# Mutating a minibinder against a Clostridium PTS subunit

The target is PTS sugar transporter subunit IIA from Clostridium.

Target sequence: MYKILMVSHSALCTGVLEGAKMILGDVRGVECISLTEEGVEKFSDELNKKLLEIKDDKDGILVLADLFGGSPFNRALMESINDPRIKIITGVNLPMLIEAVMNIDSNLEEVYDNILNAGIEGIKTNKITKCDIEDE

Starting binder: MSRREREIARLKRRFKALFRRIIQKQIMKLSREGGLTEEERRALEDLKRQALEVLRQLGDLGADRFVDFFTPFVNA

Computed backbone of the complex, before any changes:
């Protein structure tokens, strides 16, 4: 089973996890690491410590980040340079996390695009296009 | 792939299909102030019962990590 780490500015990842618990009842196999006012170096130390604690490297490590180019993402990207277990997806949301949990026993390389797509497909709008208006 | 491994794979797919349906019912439960109707509640409990039976069969085949991971989700 691959591991799931959510990384974010502030409590965003904790909020996503709590939302998932409302839907799933209980959520296991997901850990959060928040960048707080304690700074980027403390965040990086916590991230590195967590990665070192993961002993089973066969199944992979899925890092779900809040913001592409943010410090949580950049520090996870730096770790991934020398840790081939790591796959990173940004823009984490509830549909993305739920899909990640559903596929926990799969080969991460084979499913992380599906996890990304679940996040994308979870983004909808009520906006009416110009074409739809003309067809009415 | 052995017969046992093929059976484990089939049971995992069945479990995941049931679990997606359980998630859909949980979302429906949360979308209403009064929760599920009696009929919907019975359907959810039946899905959970079926999912737990699939987990029991997976346990009999030695898929212990999968069973240990998913059992708490079904019981929640």
């Amino acid at each position: 089973m691959y591991k799931i780490l959510m990384v974010s500015h502030s409590a965003l990842c904790t909020g996503v996890l709590e939302g998932a618990k409302m839907i799933l009842g209980d959520v296991r196999g997901v850990e959060c690491i928040s960048l707080t006012e304690e700074g980027v170096e403390k965040f990086s130390d916590e991230l590195n410590k967590k990665l070192l604690e993961i002993k089973d490297d066969k199944d992979g490590i899925l890092v779900l980040a809040d913001l592409f180019g943010g410090s949580p993402f950049n520090r996870a990207l730096m770790e991934s340079i020398n840790d081939p277990r790591i796959k990173i997806i940004t823009g984490v949301n509830l549909p993305m996390l739920i899909e990640a949990v559903m596929n926990i026993d799969s080969n991460l390389e084979e499913v992380y695009d599906n996890i990304l797509n679940a996040g994308i497909e979870g983004i909808k709008t009520n906006k009416i296009t110009k074409c739809d208006i003309e067809d009415e | 792939m052995s017969r046992r491994e093929r059976e484990i794979a089939r049971l995992k797919r069945r479990f995941k299909a049931l679990f997606r349906r359980i998630i859909q019912k949980q979302i429906m439960k949360l979308s209403r102030e009064g929760g599920l109707t009696e009929e919907e509640r019975r359907a959810l409990e039946d899905l959970k019962r079926q999912a737990l039976e699939v987990l029991r069969q997976l346990g009999d085949l030695g898929a212990d990590r999968f069973v240990d991971f998913f059992t708490p989700f079904v019981n929640a």

Every structure and outcome here comes from computation, with no affinity measured.

## 1. I23F

The binder's I23, in helix 1, rests against target L24. Does I23F improve predicted binding?

Result: No, it makes predicted binding worse. The model finds no reliable placement for the mutant. A rigid aromatic ring may be too bulky for this hydrophobic spot.

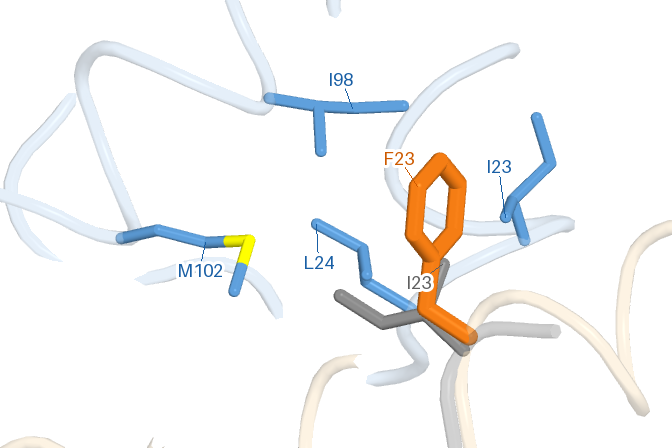
I23F near target I23, L24, I98 and M102, with the old side chain gray, the new one orange and target residues blue. In every panel, a dashed line is a polar contact in that particular model; some don't hold up in repeat predictions, and the text doesn't count them.

## 2. I23V and F66G

Binder I23 touches target L24, while F66, in helix 3, lies against target D105. What is the best estimate: does I23V with F66G strengthen, weaken or preserve binding?

Result: Weakens it greatly, by this estimate. The docking becomes uncertain. Both mutations remove nonpolar surface, and glycine can loosen a helix, but their effects cannot be separated.

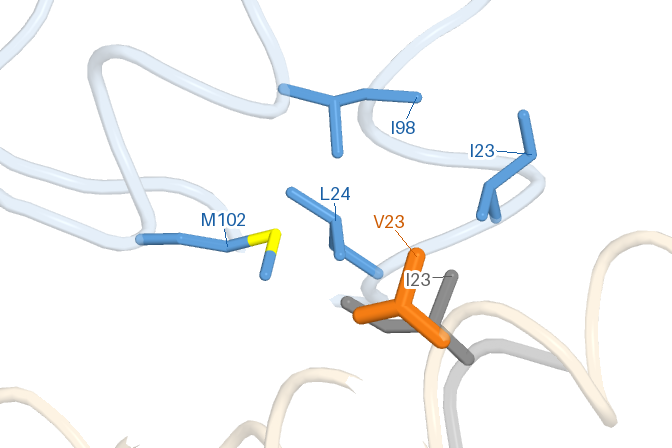
I23V beside target I23, L24, I98 and M102.

## 3. K16E and L30E

In helix 1, binder K16 touches target M102 and forms a salt bridge with D105. Binder L30 covers target M22 and I23. Is predicted binding worse or better with K16E and L30E?

Result: Much worse. No convincing complex emerges. One glutamate would face an aspartate and the other a greasy patch, so either could be responsible.

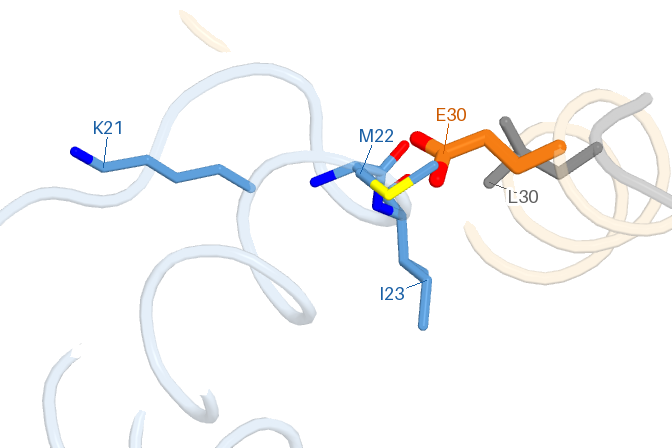
L30E, laid onto the earlier design's pose, with target K21, M22 and I23.

## 4. R20Y and F70L

Binder R20, in helix 1, pairs with target E99 and leans on M102. Binder F70, in helix 3, contacts target I104. Is the R20Y, F70L mutant predicted to bind more strongly?

Result: No, it appears to bind far more weakly. Its position on the target is unresolved. Tyrosine cannot keep the salt bridge and leucine offers less surface than phenylalanine, and both may matter.

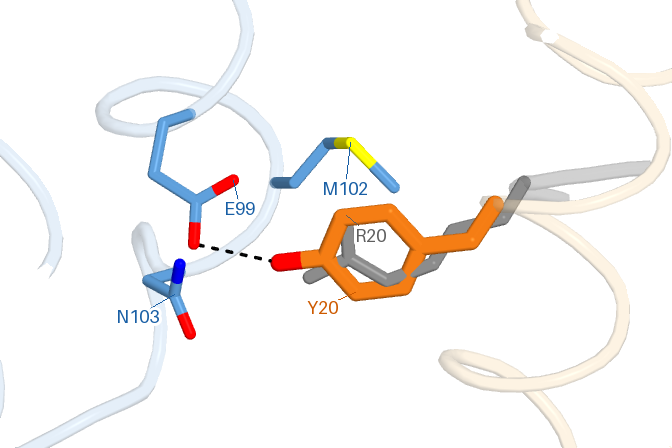
R20Y with target E99, M102 and N103.

## 5. F69Y

The binder's F69, in helix 3, sits among target M1, R28, V101 and I104. Is F69Y deleterious to predicted binding?

Result: No, it is advantageous, and this becomes the best design so far. Tyrosine keeps all four neighbors and adds hydrogen bonds with target R28, involving the backbone of each residue. The backbone of binder D68 also bonds to R28. These gains probably outweigh the packing lost at binder F19, P72 and A76.

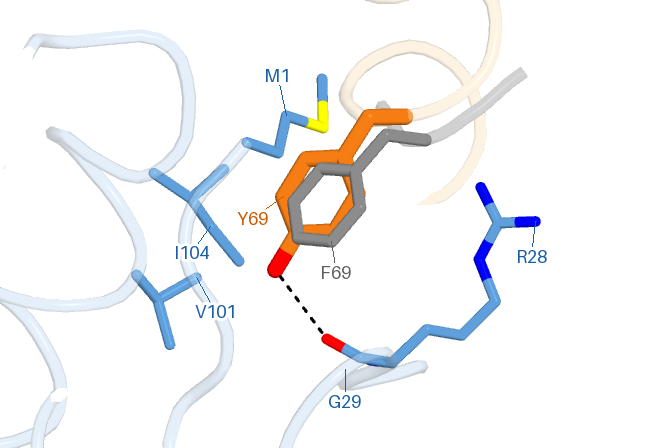
F69Y among target M1, R28, G29, V101 and I104.

## 6. F70V

In the best design so far, binder F70 lies against target M102 and I104. Does F70V improve predicted binding?

Result: No, it makes predicted binding much worse. Valine makes no lasting contact with the target and is probably too short to reach it. Binder F19 picks up target L24 and M102, apparently too little to compensate.

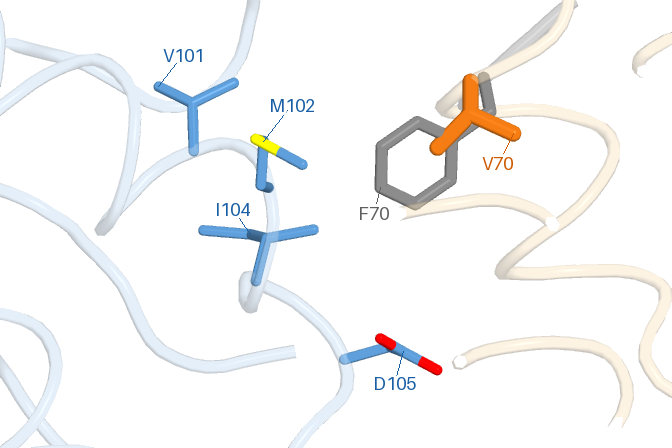
F70V near target V101, M102, I104 and D105.

## 7. L30E

Binder L30 covers target M22 and I23. Is L30E alone expected to strengthen, weaken or preserve binding?

Result: Weakens it greatly, by this estimate. The model cannot settle on a binding mode. Placing a carboxylate against two nonpolar side chains likely costs it water without offering a partner in return.

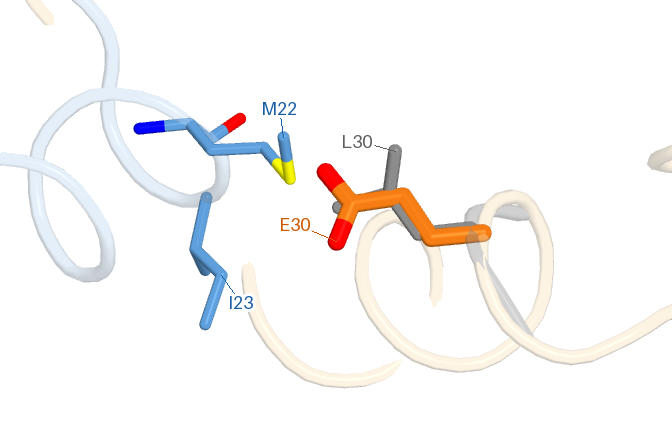
L30E, overlaid on the earlier design's pose, beside target M22 and I23.

## 8. R65M and F73Y

In helix 3, binder R65 only grazes target M1 and D59, while F73 contacts target L24, D26, V27 and V101. Is predicted binding worse or better with R65M and F73Y?

Result: Much worse. There is no trustworthy complex to inspect. The pair removes a charge and adds a hydroxyl near mostly nonpolar residues, and this mutant cannot tell us which matters.

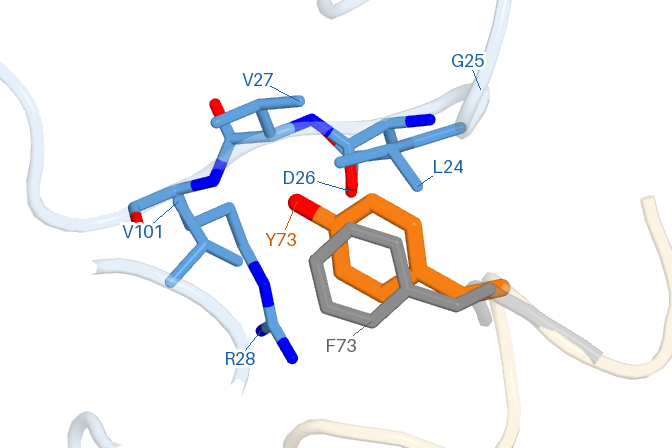
F73Y, placed on the earlier design's pose, with target L24, G25, D26, V27, R28 and V101.

## 9. Y69W

Binder Y69 nestles among target M1, R28, V101 and I104 and hydrogen-bonds with R28. Is the Y69W mutant predicted to bind more strongly?

Result: No, it appears to bind more weakly. Tryptophan keeps M1, V101 and I104 and bonds to the V101 backbone, but the links from binder positions 68 and 69 to R28 disappear. Phenylalanine also lacked those hydrogen bonds, suggesting they are tyrosine's advantage.

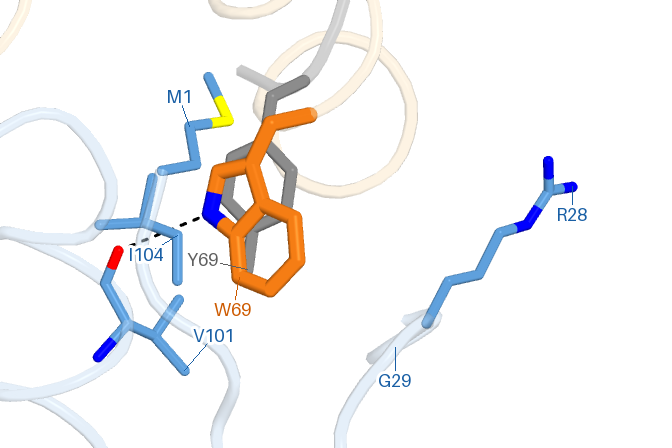
Y69W among target M1, R28, G29, V101 and I104.

## 10. K16E

Binder K16 forms a salt bridge with target D105. Is K16E alone deleterious to predicted binding?

Result: Yes, severely. The binder no longer docks with any certainty. Reversing the charge presumably turns attraction to D105 into repulsion.

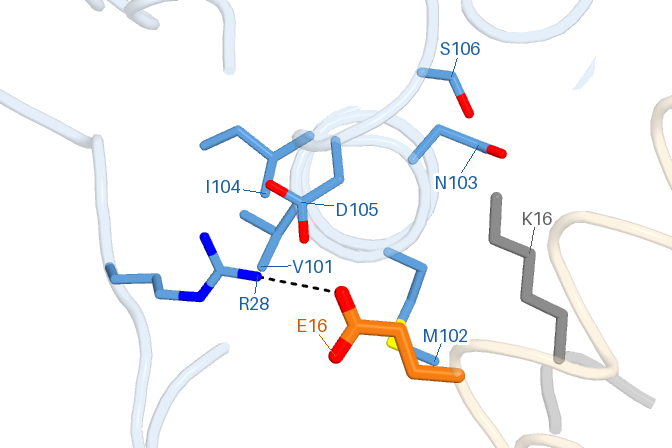
K16E with target residues including M102, D105 and S106.

## 11. P72H and A76V

Binder P72, in helix 3, brushes target R28, and the terminal A76 skims target L24 and G25. Does P72H with A76V improve predicted binding?

Result: No, it makes predicted binding worse. Histidine touches and hydrogen-bonds to R28, and valine meets G25. However, binder Y69 loses its backbone's bond to R28, and F70 leaves target M102. The new contacts may displace more useful ones, though neither mutation can be singled out.

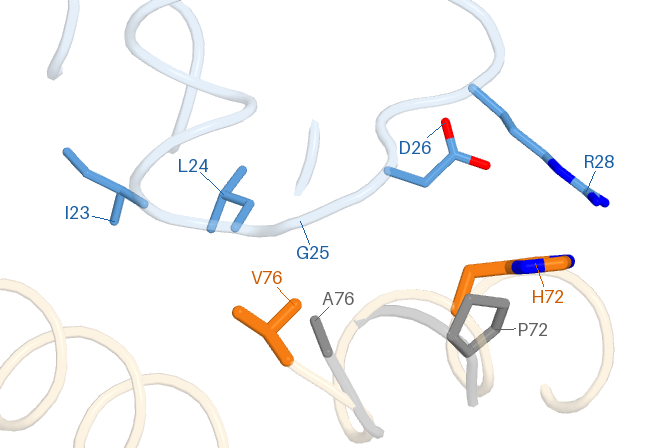
P72H and A76V near target I23, L24, G25, D26 and R28.

## 12. F73H

Binder F73 rests on target L24, D26, V27 and V101. Should we expect F73H to strengthen, weaken or preserve binding?

Result: Preserves it, roughly, by this estimate, so the best design so far stays. Histidine retains L24 and V27 and hydrogen-bonds to the L24 backbone, while binder F19 also reaches L24. These additions may offset the smaller ring's lost contacts.

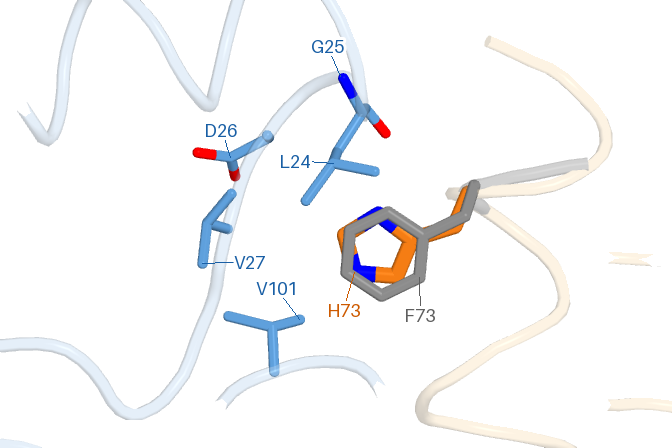
F73H beside target L24, G25, D26, V27 and V101.

## 13. R65M

Binder R65 makes only glancing contact with target M1 and D59. Is predicted binding worse or better with R65M alone?

Result: Much worse. The model gives no dependable placement, and arginine's faint contacts do not explain why. Mutant 8 could therefore have suffered from R65M alone, which leaves F73Y unjudged.

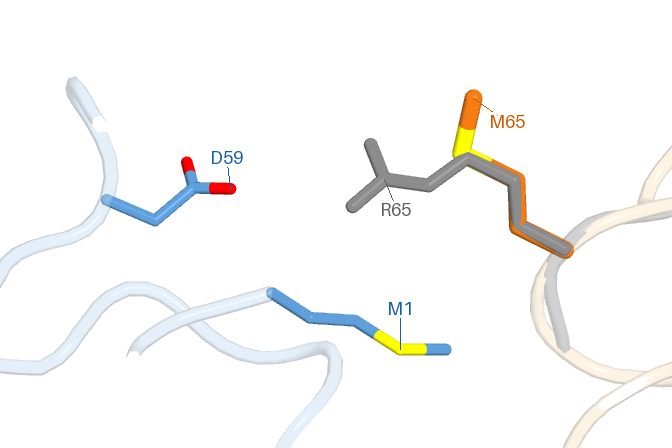
R65M, laid onto the earlier design's pose, near target M1 and D59.

## 14. L30F and P72E

Binder L30 spans target M22 and I23, and binder P72 lightly touches target R28. Is the L30F, P72E mutant predicted to bind more strongly?

Result: No, it appears to bind far more weakly. Phenylalanine keeps M22 but loses I23, and the glutamate lands near the like charge of target D26. Poorer fit, repulsion or both could be the cause.

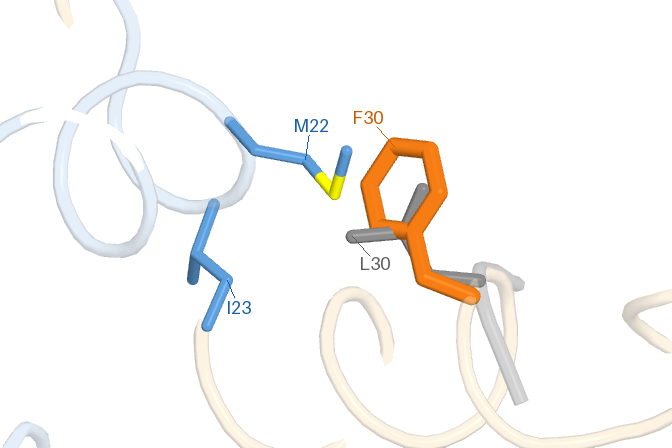
L30F against target M22 and I23.

## 15. Q26R

The binder's Q26, in helix 1, just reaches target I23. Is Q26R deleterious to predicted binding?

Result: No, it is advantageous, and it joins F69Y in the best design so far. Arginine hydrogen-bonds to the backbone of target I23 and L24. These residues end a helix, where exposed carbonyls suit a long, positive donor, which may explain the gain. Elsewhere, binder K16 engages target M102 and F19 meets L24, while R20, L30 and F73 give up some packing.

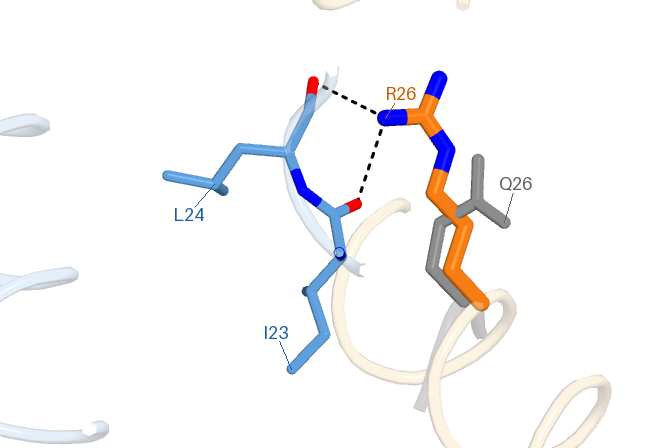
Q26R beside target I23 and L24.

## 16. R65E and F73L

Binder R65 grazes target M1, and binder F73 now contacts target D26, V27 and V101. Does R65E with F73L improve predicted binding?

Result: Yes, and both mutations are kept. Glutamate settles against M1, and leucine against G25 and V27. Binder K16 trades its hydrogen bond to the target's M102 backbone for one to S106, and R20 regains M102. The overall fit may be better, but neither mutation can claim the credit alone.

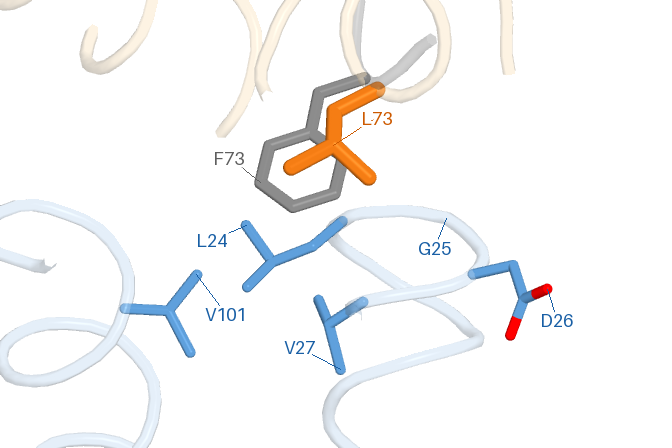
F73L with target L24, G25, D26, V27 and V101.

## What this target wants

The best design overall carries Q26R, R65E, F69Y and F73L. It is predicted to bind far better than the starting binder, with a confidently modelled interface.

Final binder: MSRREREIARLKRRFKALFRRIIQKRIMKLSREGGLTEEERRALEDLKRQALEVLRQLGDLGADEFVDYFTPLVNA

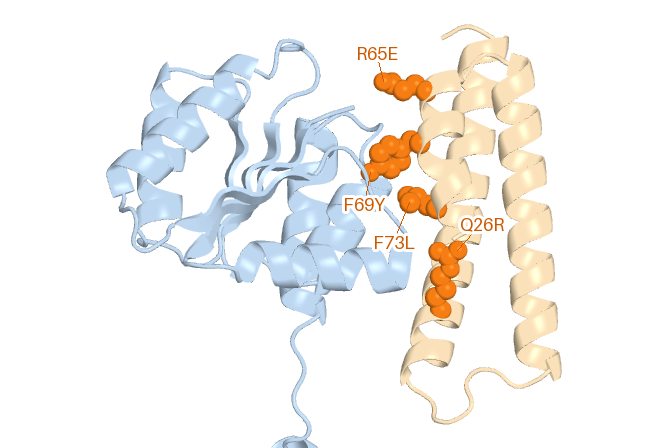
The final complex, with the target pale blue, the binder pale orange and side chains that differ from the start as orange spheres.

In helix 1, the predictions favor nonpolar side chains against target M22, I23, L24 and M102, supplied by binder F19, I23, I27 and L30. Around them they favor positive residues: binder K12 and K16 for target D105, R20 for E99, and R26 for the backbone of I23 and L24. Of these, only positions 16 and 26 are tested alone.

In helix 3, they favor tyrosine at 69, combining packing with hydrogen bonds to target R28, and a large hydrophobic residue at 70 to reach I104. Position 73 is more forgiving, accepting histidine or, alongside E65, leucine. Position 65 is sensitive but evidently need not be positive.

The predictions argue against glutamate at binder positions 16 and 30, phenylalanine at 23, methionine at 65, tryptophan at 69 and valine at 70.